# A minibinder against ribosomal silencing factor RsfS

The starting design is an 88-residue minibinder that rests two helices and a strand against ribosomal silencing factor RsfS from Eubacteriales. All structures and binding effects described here are computed predictions rather than laboratory measurements.

Target sequence: MTSLELAKEAAKILDSKKGIDIQAIGVREVTTLADYFVIAAGGSGTQVKALADEVEFQFKQLGISPNHIEGHRSNTWILLDYGNVVVHVFLKETRDFYDLERLWQDGEQIDLSSVLE

Starting binder sequence: GYFLRIIRIRKRVNRRIPLMELLPFAGGYISLEEAKRIVREKAREYGVEVEVEEIEAETLEEARRLLRRLKEEYGEDVVASIRPASPR

The predicted pose of the binder on its target:
């Protein structure tokens, strides 16, 4: 599974659990951190945790384990580090504060229309 | 213009620094001096020695070329991100 395919799968999973404003950004040309960021929001801390847990669960079923999970006990920002793909699940207010899309605006906006409803 | 903010990991004693401790300061709009202070304090908490610096570039392509060279030279020992010189 390519990094792009994995990023799209994460977006699909987040959408299946009603993640808000799901975005994927190709960042390989603008940072050393990853090839793709996948970003979504939850409307509550409970939803943020549920979204992150579902990505982890579904990826485990595919035999894919994260290198690290950060902020796992936080309900404002959970980061799933899959190496070339990093998934960010934010509480809506926290997403607005960090505004990662602005910080990485020179990255490639990935078309998710084929995987989102 | 653009800046390439670079955090280089010089010495690892115990643990890695979580990405969420670095991300706000790698691409954020805080001063280099403030970023140096905060990142060095966080690195110390994890037993890690870091250098923080910036390289200026006039164009995005120039910044990307510098980024590729850093990836090639340092691999996982570098956290670097391109940011615009001013908010857009």

In binder helix 1, L19, M20, L23 and P24 cover a hydrophobic patch formed by target L33, F37, W77, L79, Y98 and W104. Just before this helix, binder R16 reaches target H68 and E70. Binder strand 3 makes backbone hydrogen bonds along the target loop from V30 to T32, and helix 3 leans on the same loop.

Each trial mutates the parent sequence, meaning the best binder so far, and is compared with it.

## Helix 1 and its surroundings

Problem 1. How does the variant with L19M and A26M bind compared with the parent sequence?

Solution. It is predicted to bind more tightly, and both mutations carry forward. Binder M19 keeps leucine's contacts with target E70 and L79 and also reaches L33 and V86. Binder M26 meets target W104, where alanine has no steady contact. Both plausibly bury more hydrophobic surface, but their contributions cannot be separated.

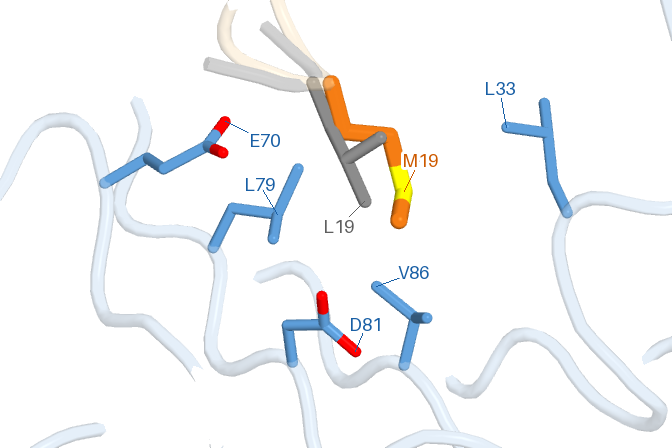
L19M near target L33, E70, L79 and V86, with the old side chain gray, the new one orange and target residues blue. These views use one predicted model apiece and draw its polar contacts as dashes; the text counts only contacts that most of the models share.

Problem 2. What impact does P18I have on binding strength?

Solution. Predicted strength decreases sharply, so proline stays. This loop position loses its contact with target E70, and binder R16 loses its hydrogen bond to target H68. Proline's rigid ring may set the shape of the loop entering helix 1.

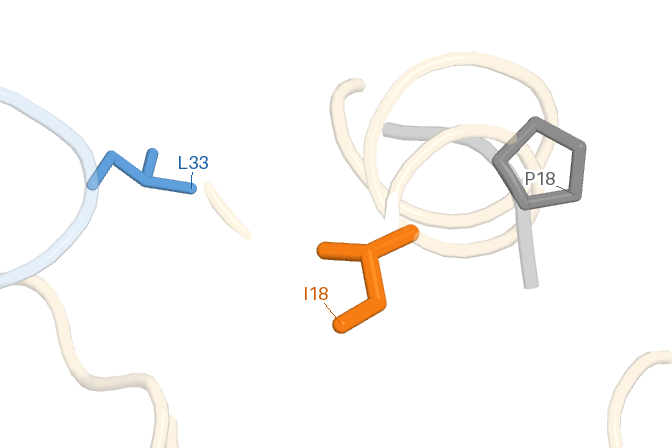
P18I near target L33, with the old binder laid onto the new pose.

Problem 3. Where does M20K stand relative to the parent sequence?

Solution. It is level in predicted binding and is not kept. Lysine gives up target G71 but still lies against E70, W77 and L79, adding a hydrogen bond to the W77 backbone. Its long carbon stem probably stands in for methionine.

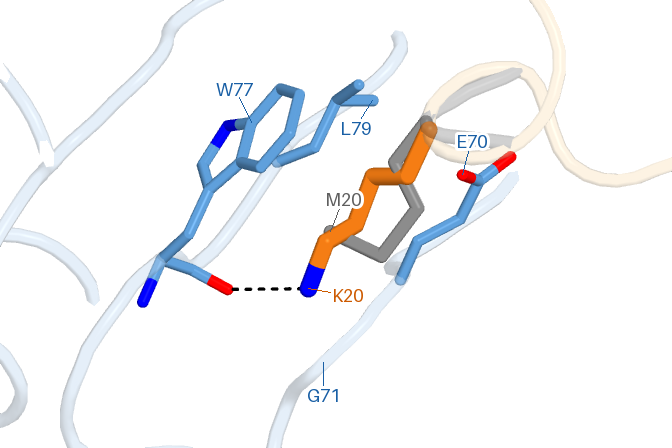
M20K beside target E70, G71, W77 and L79.

Problem 4. Is the variant with M20I and V79A at least as good as the parent sequence?

Solution. Yes, its predicted binding matches, though neither mutation is kept. Binder I20 retains methionine's partners and adds target H72, while A79 in strand 3 only grazes target L33, which valine rests against. The changes may be individually harmless or may cancel.

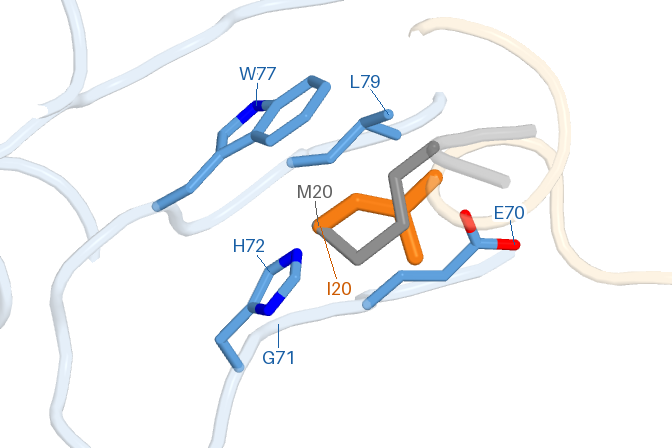
M20I beside target E70, G71, H72, W77 and L79.

## Strand 3, helix 3 and flanking sites

Problem 5. How does binding compare with the parent sequence after R16S and S81D?

Solution. It is predicted to be weaker, and both are dropped. Binder S16 loses arginine's hydrogen bond to target H68 and salt bridge with E70. Binder D81 keeps serine's contacts with target T31 and W104 but brings a charge beside the tryptophan. Either could be responsible.

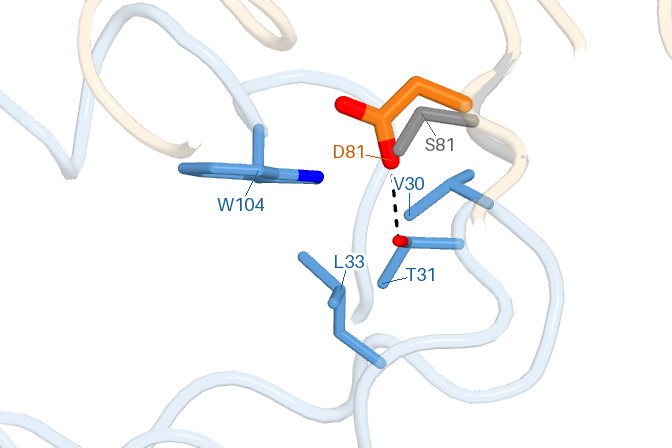
S81D near target V30, T31, L33 and W104.

Problem 6. What do P24L and S81D together do to binding strength?

Solution. Computed strength decreases, so the parent sequence stands. Binder L24 adds target W77 to proline's contact with Y98. Binder D81 still hydrogen-bonds to target T31 but leaves W104. Suspicion falls on S81D, shared with the previous trial, although neither trial isolates it.

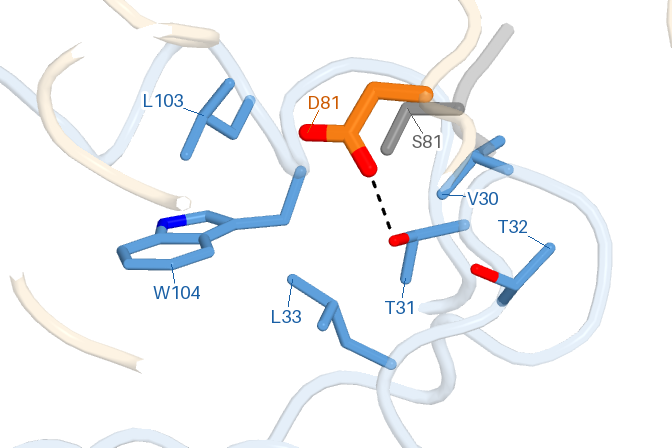
S81D near target T31, T32, L103 and W104.

Problem 7. Where does L67S place the binder relative to the parent sequence?

Solution. It falls behind in predicted binding, and leucine stays. From helix 3, leucine covers target V30, T31 and T32, whereas serine scarcely reaches T32. Binder S81 also loses its hydrogen bond to target T31. A small polar side chain seems to leave this loop poorly supported.

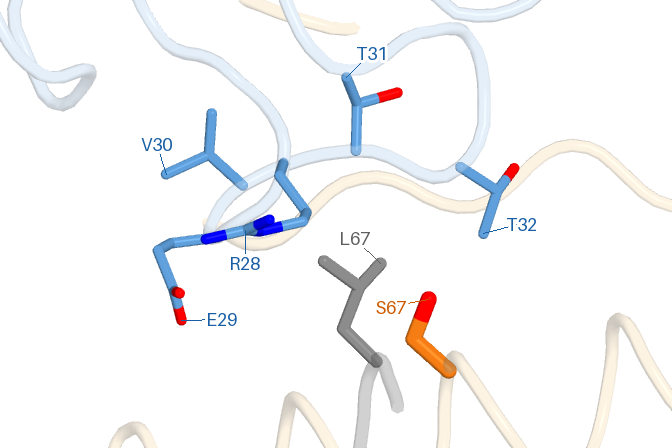
L67S beside the target loop from R28 to T32.

Problem 8. Does S86E at least equal the parent sequence?

Solution. Yes, it surpasses it in predicted binding and carries forward. Neither serine nor glutamate at this loop position touches the target steadily, so the contacts do not explain the gain.

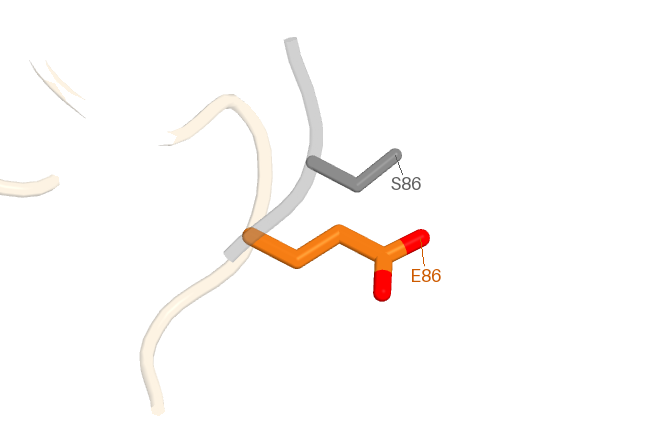
S86E, with no target residue close enough to be drawn.

## Around target E70 and the V30 loop

Problem 9. How does the variant with P18I, I38V and L67F bind compared with the parent sequence?

Solution. It is predicted to bind far more weakly and is discarded. Binder F67 touches the same target residues as leucine, and position 38 in helix 2 has no steady target contact either way. Binder I18 only brushes target E70, while binder R16 loses its hold on target H68 and E70. Given trial 2, P18I is the likeliest cause.

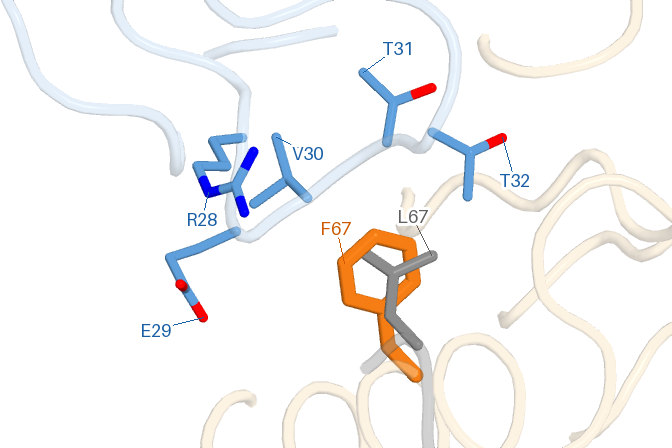
L67F beside the target loop from R28 to T32.

Problem 10. What impact does P18I alone have, now that the parent sequence includes S86E?

Solution. Predicted binding strength again drops steeply, and proline remains. Binder I18 leaves target E70, and binder M19 and M20 lose their backbone hydrogen bonds to it. New links from binder R15 to target L33 and D81 do not compensate, suggesting a loop rearranged at the expense of the helix's anchor.

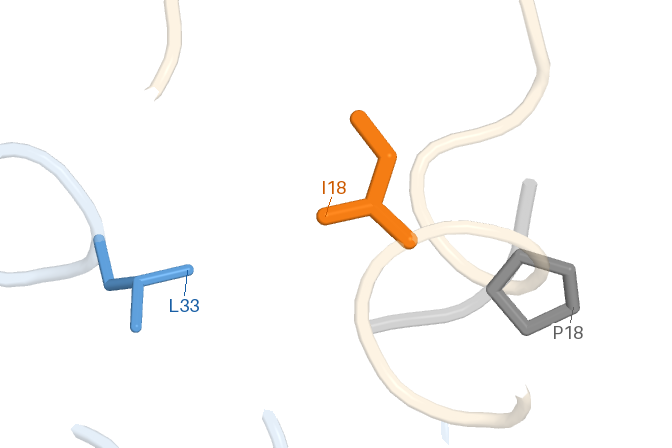
P18I near target L33, with the old binder overlaid on the new pose.

Problem 11. Where does I82W stand against the parent sequence?

Solution. It trails in modelled binding and is not kept. In strand 3, tryptophan preserves isoleucine's packing and backbone pairing with target V30, and adds contacts with target E29 and D106. These contacts do not explain the loss, though a large ring may sit poorly between acidic residues.

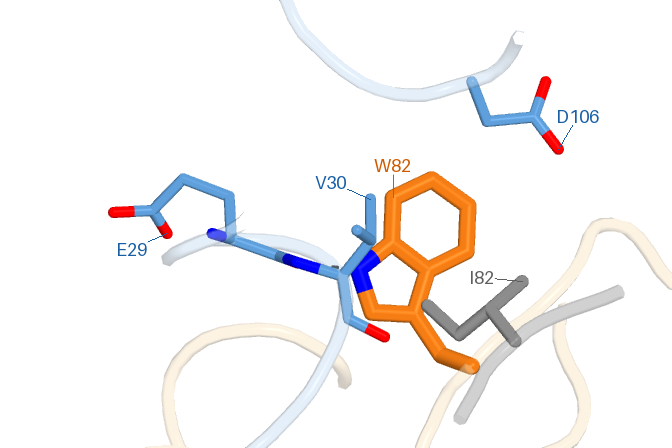
I82W beside target E29, V30 and D106.

Problem 12. Does M19W clear the bar set by the parent sequence?

Solution. No, its predicted binding falls far short, so methionine stays. Tryptophan keeps methionine's partners, reaches target F37 and hydrogen-bonds to target D81. However, binder M20 loses target L79, and binder R16 loses its hydrogen bond to target H68. The bulky ring probably displaces its neighbors.

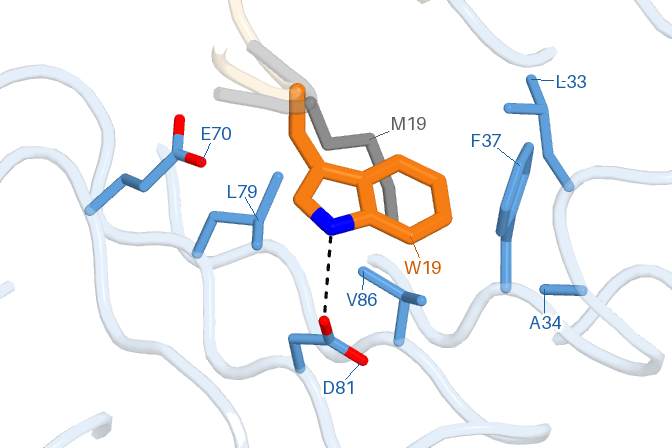
M19W among target L33, F37, E70, L79, D81 and V86.

## The polar rim and the hydrophobic patch

Problem 13. How does the variant with R5I, Y29R and L70A bind compared with the parent sequence?

Solution. It is predicted to bind more tightly, and all three carry forward. Binder Y29 rests on target R102, whereas R29 hydrogen-bonds to the backbone of target F97 and Y98 and lies against Y98 and L103, despite R102's nearby positive charge. Binder positions 5 and 70 have no steady target contact before or after. Y29R offers the most visible explanation but is not isolated.

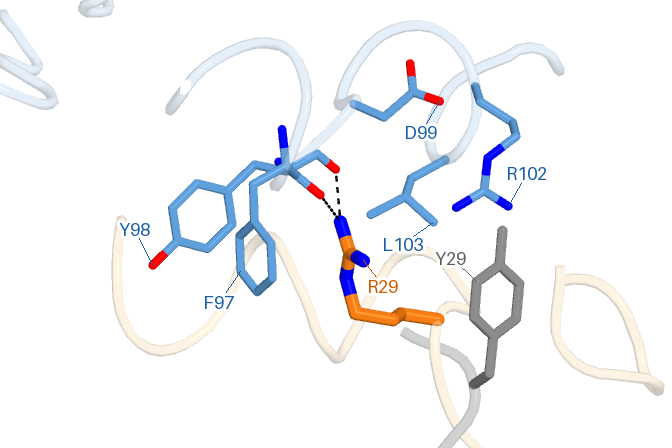
Y29R beside target F97, Y98, R102 and L103.

Problem 14. What does R68N do to binding strength?

Solution. Predicted strength is essentially unaffected, and arginine is retained. Helix 3 loses its salt bridge with target E29, while binder K71 gains contacts with target R28 and T32. The bridge may be worth little, or its loss may be offset.

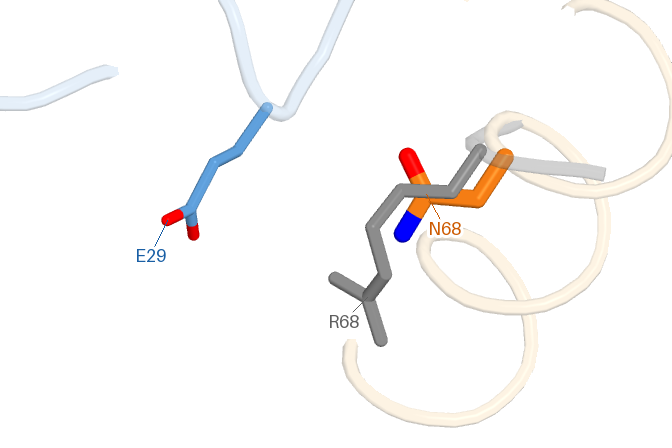
R68N near target E29.

Problem 15. Where do R16Y, R29Y and R88H leave the binder relative to the parent sequence?

Solution. It is far behind in predicted binding, and none is kept. Binder Y16 touches target H68 without arginine's hydrogen bond or salt bridge. Binder Y29 trades bonds to the target backbone for bonds to target D99 and R102. Binder H88 loses arginine's salt bridge with target D106 and hydrogen bonds with R102 and L103. Any of these losses could contribute.

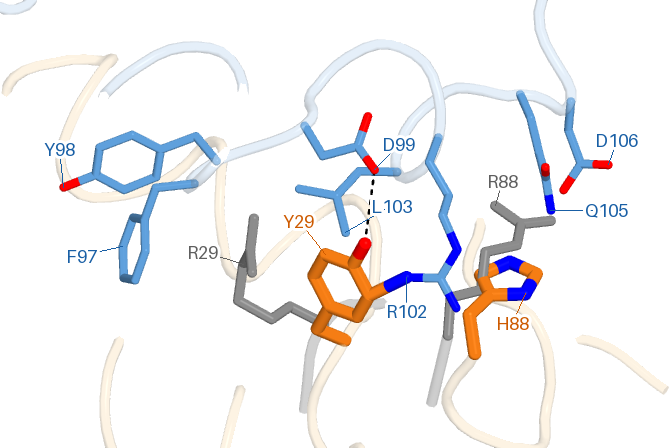
R29Y and R88H near target F97, Y98, D99, R102, L103, Q105 and D106.

Problem 16. Is the variant with L23F and V78L at least as good as the parent sequence?

Solution. No, its computed binding falls far short, and both are dropped. Binder F23 keeps target L33 and F37 but exchanges W104 for L79, V86 and H88. Binder position 78 only skims target T32 either way. Crowding by phenylalanine is plausible, though V78L may contribute.

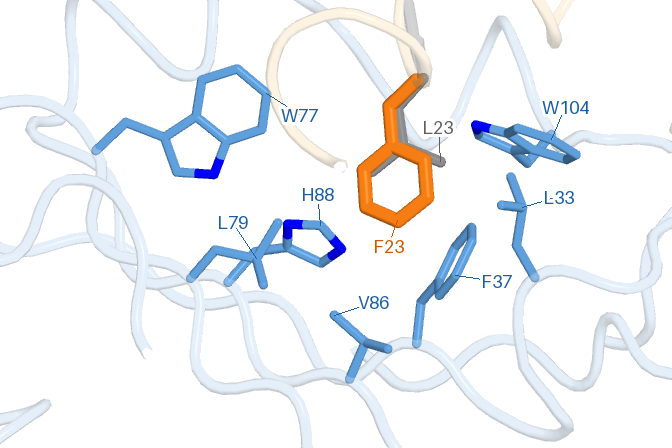
L23F among target L33, F37, L79, V86, H88 and W104.

Problem 17. How does binding compare with the parent sequence after R16H, P18K and I82M?

Solution. It is predicted to be far weaker, so the parent sequence stands. Binder H16 loses arginine's contacts with target H68 and E70. Binder K18 lies against target E70, and binder M82 keeps isoleucine's contacts with target V30. The loop mutations are the likelier cause, although the trial cannot separate the three.

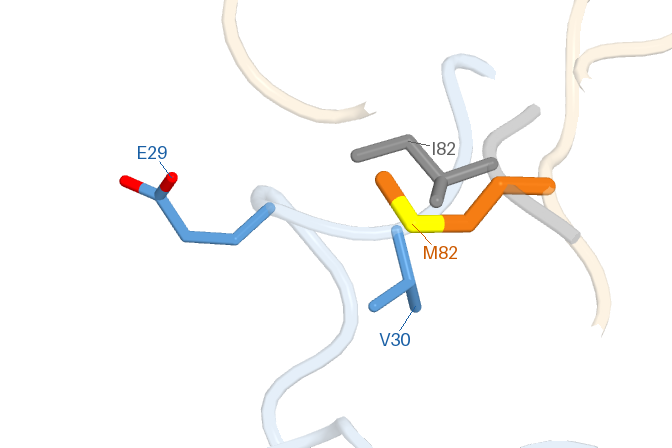
I82M beside target E29 and V30.

## What RsfS wants from a binder

The best design comes from trial 13 and carries R5I, L19M, A26M, Y29R, L70A and S86E. It is predicted to bind far better than the starting design, with a confidently modelled interface.

Final binder sequence: GYFLIIIRIRKRVNRRIPMMELLPFMGGRISLEEAKRIVREKAREYGVEVEVEEIEAETLEEARRLLRRAKEEYGEDVVASIRPAEPR

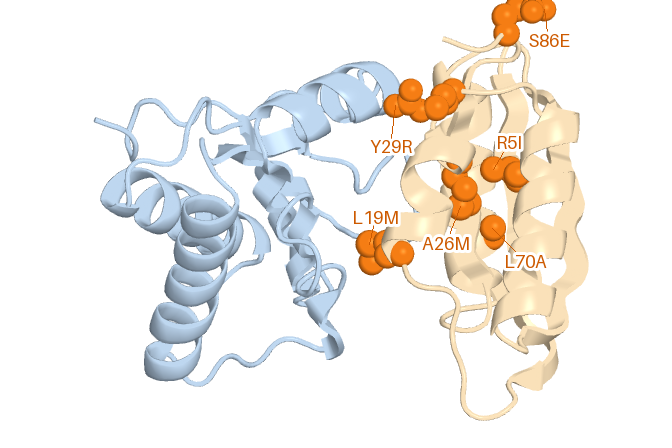
The final complex, with the target pale blue, the binder pale orange and side chains that differ from the start as orange spheres.

The predictions favor medium-sized hydrophobic side chains: binder M19 and L23 on the patch around target L33, and binder L67 and I82 against the target V30 loop, where strand 3 pairs through its backbone. Binder position 20 is more tolerant, accepting lysine as well as methionine.

At the rim, they favor proline at binder position 18 and, on evidence from combined mutations, arginines at 16, 29 and 88 to reach target acids and backbone groups. Glutamate at binder position 86 helps for no visible reason, while the salt bridge from binder R68 appears dispensable.

They argue against replacing binder P18, shrinking L67 to serine, or placing tryptophan at 19 or 82, even where the larger side chain adds contacts. With less certainty, they also disfavor phenylalanine at binder position 23 and aspartate at 81.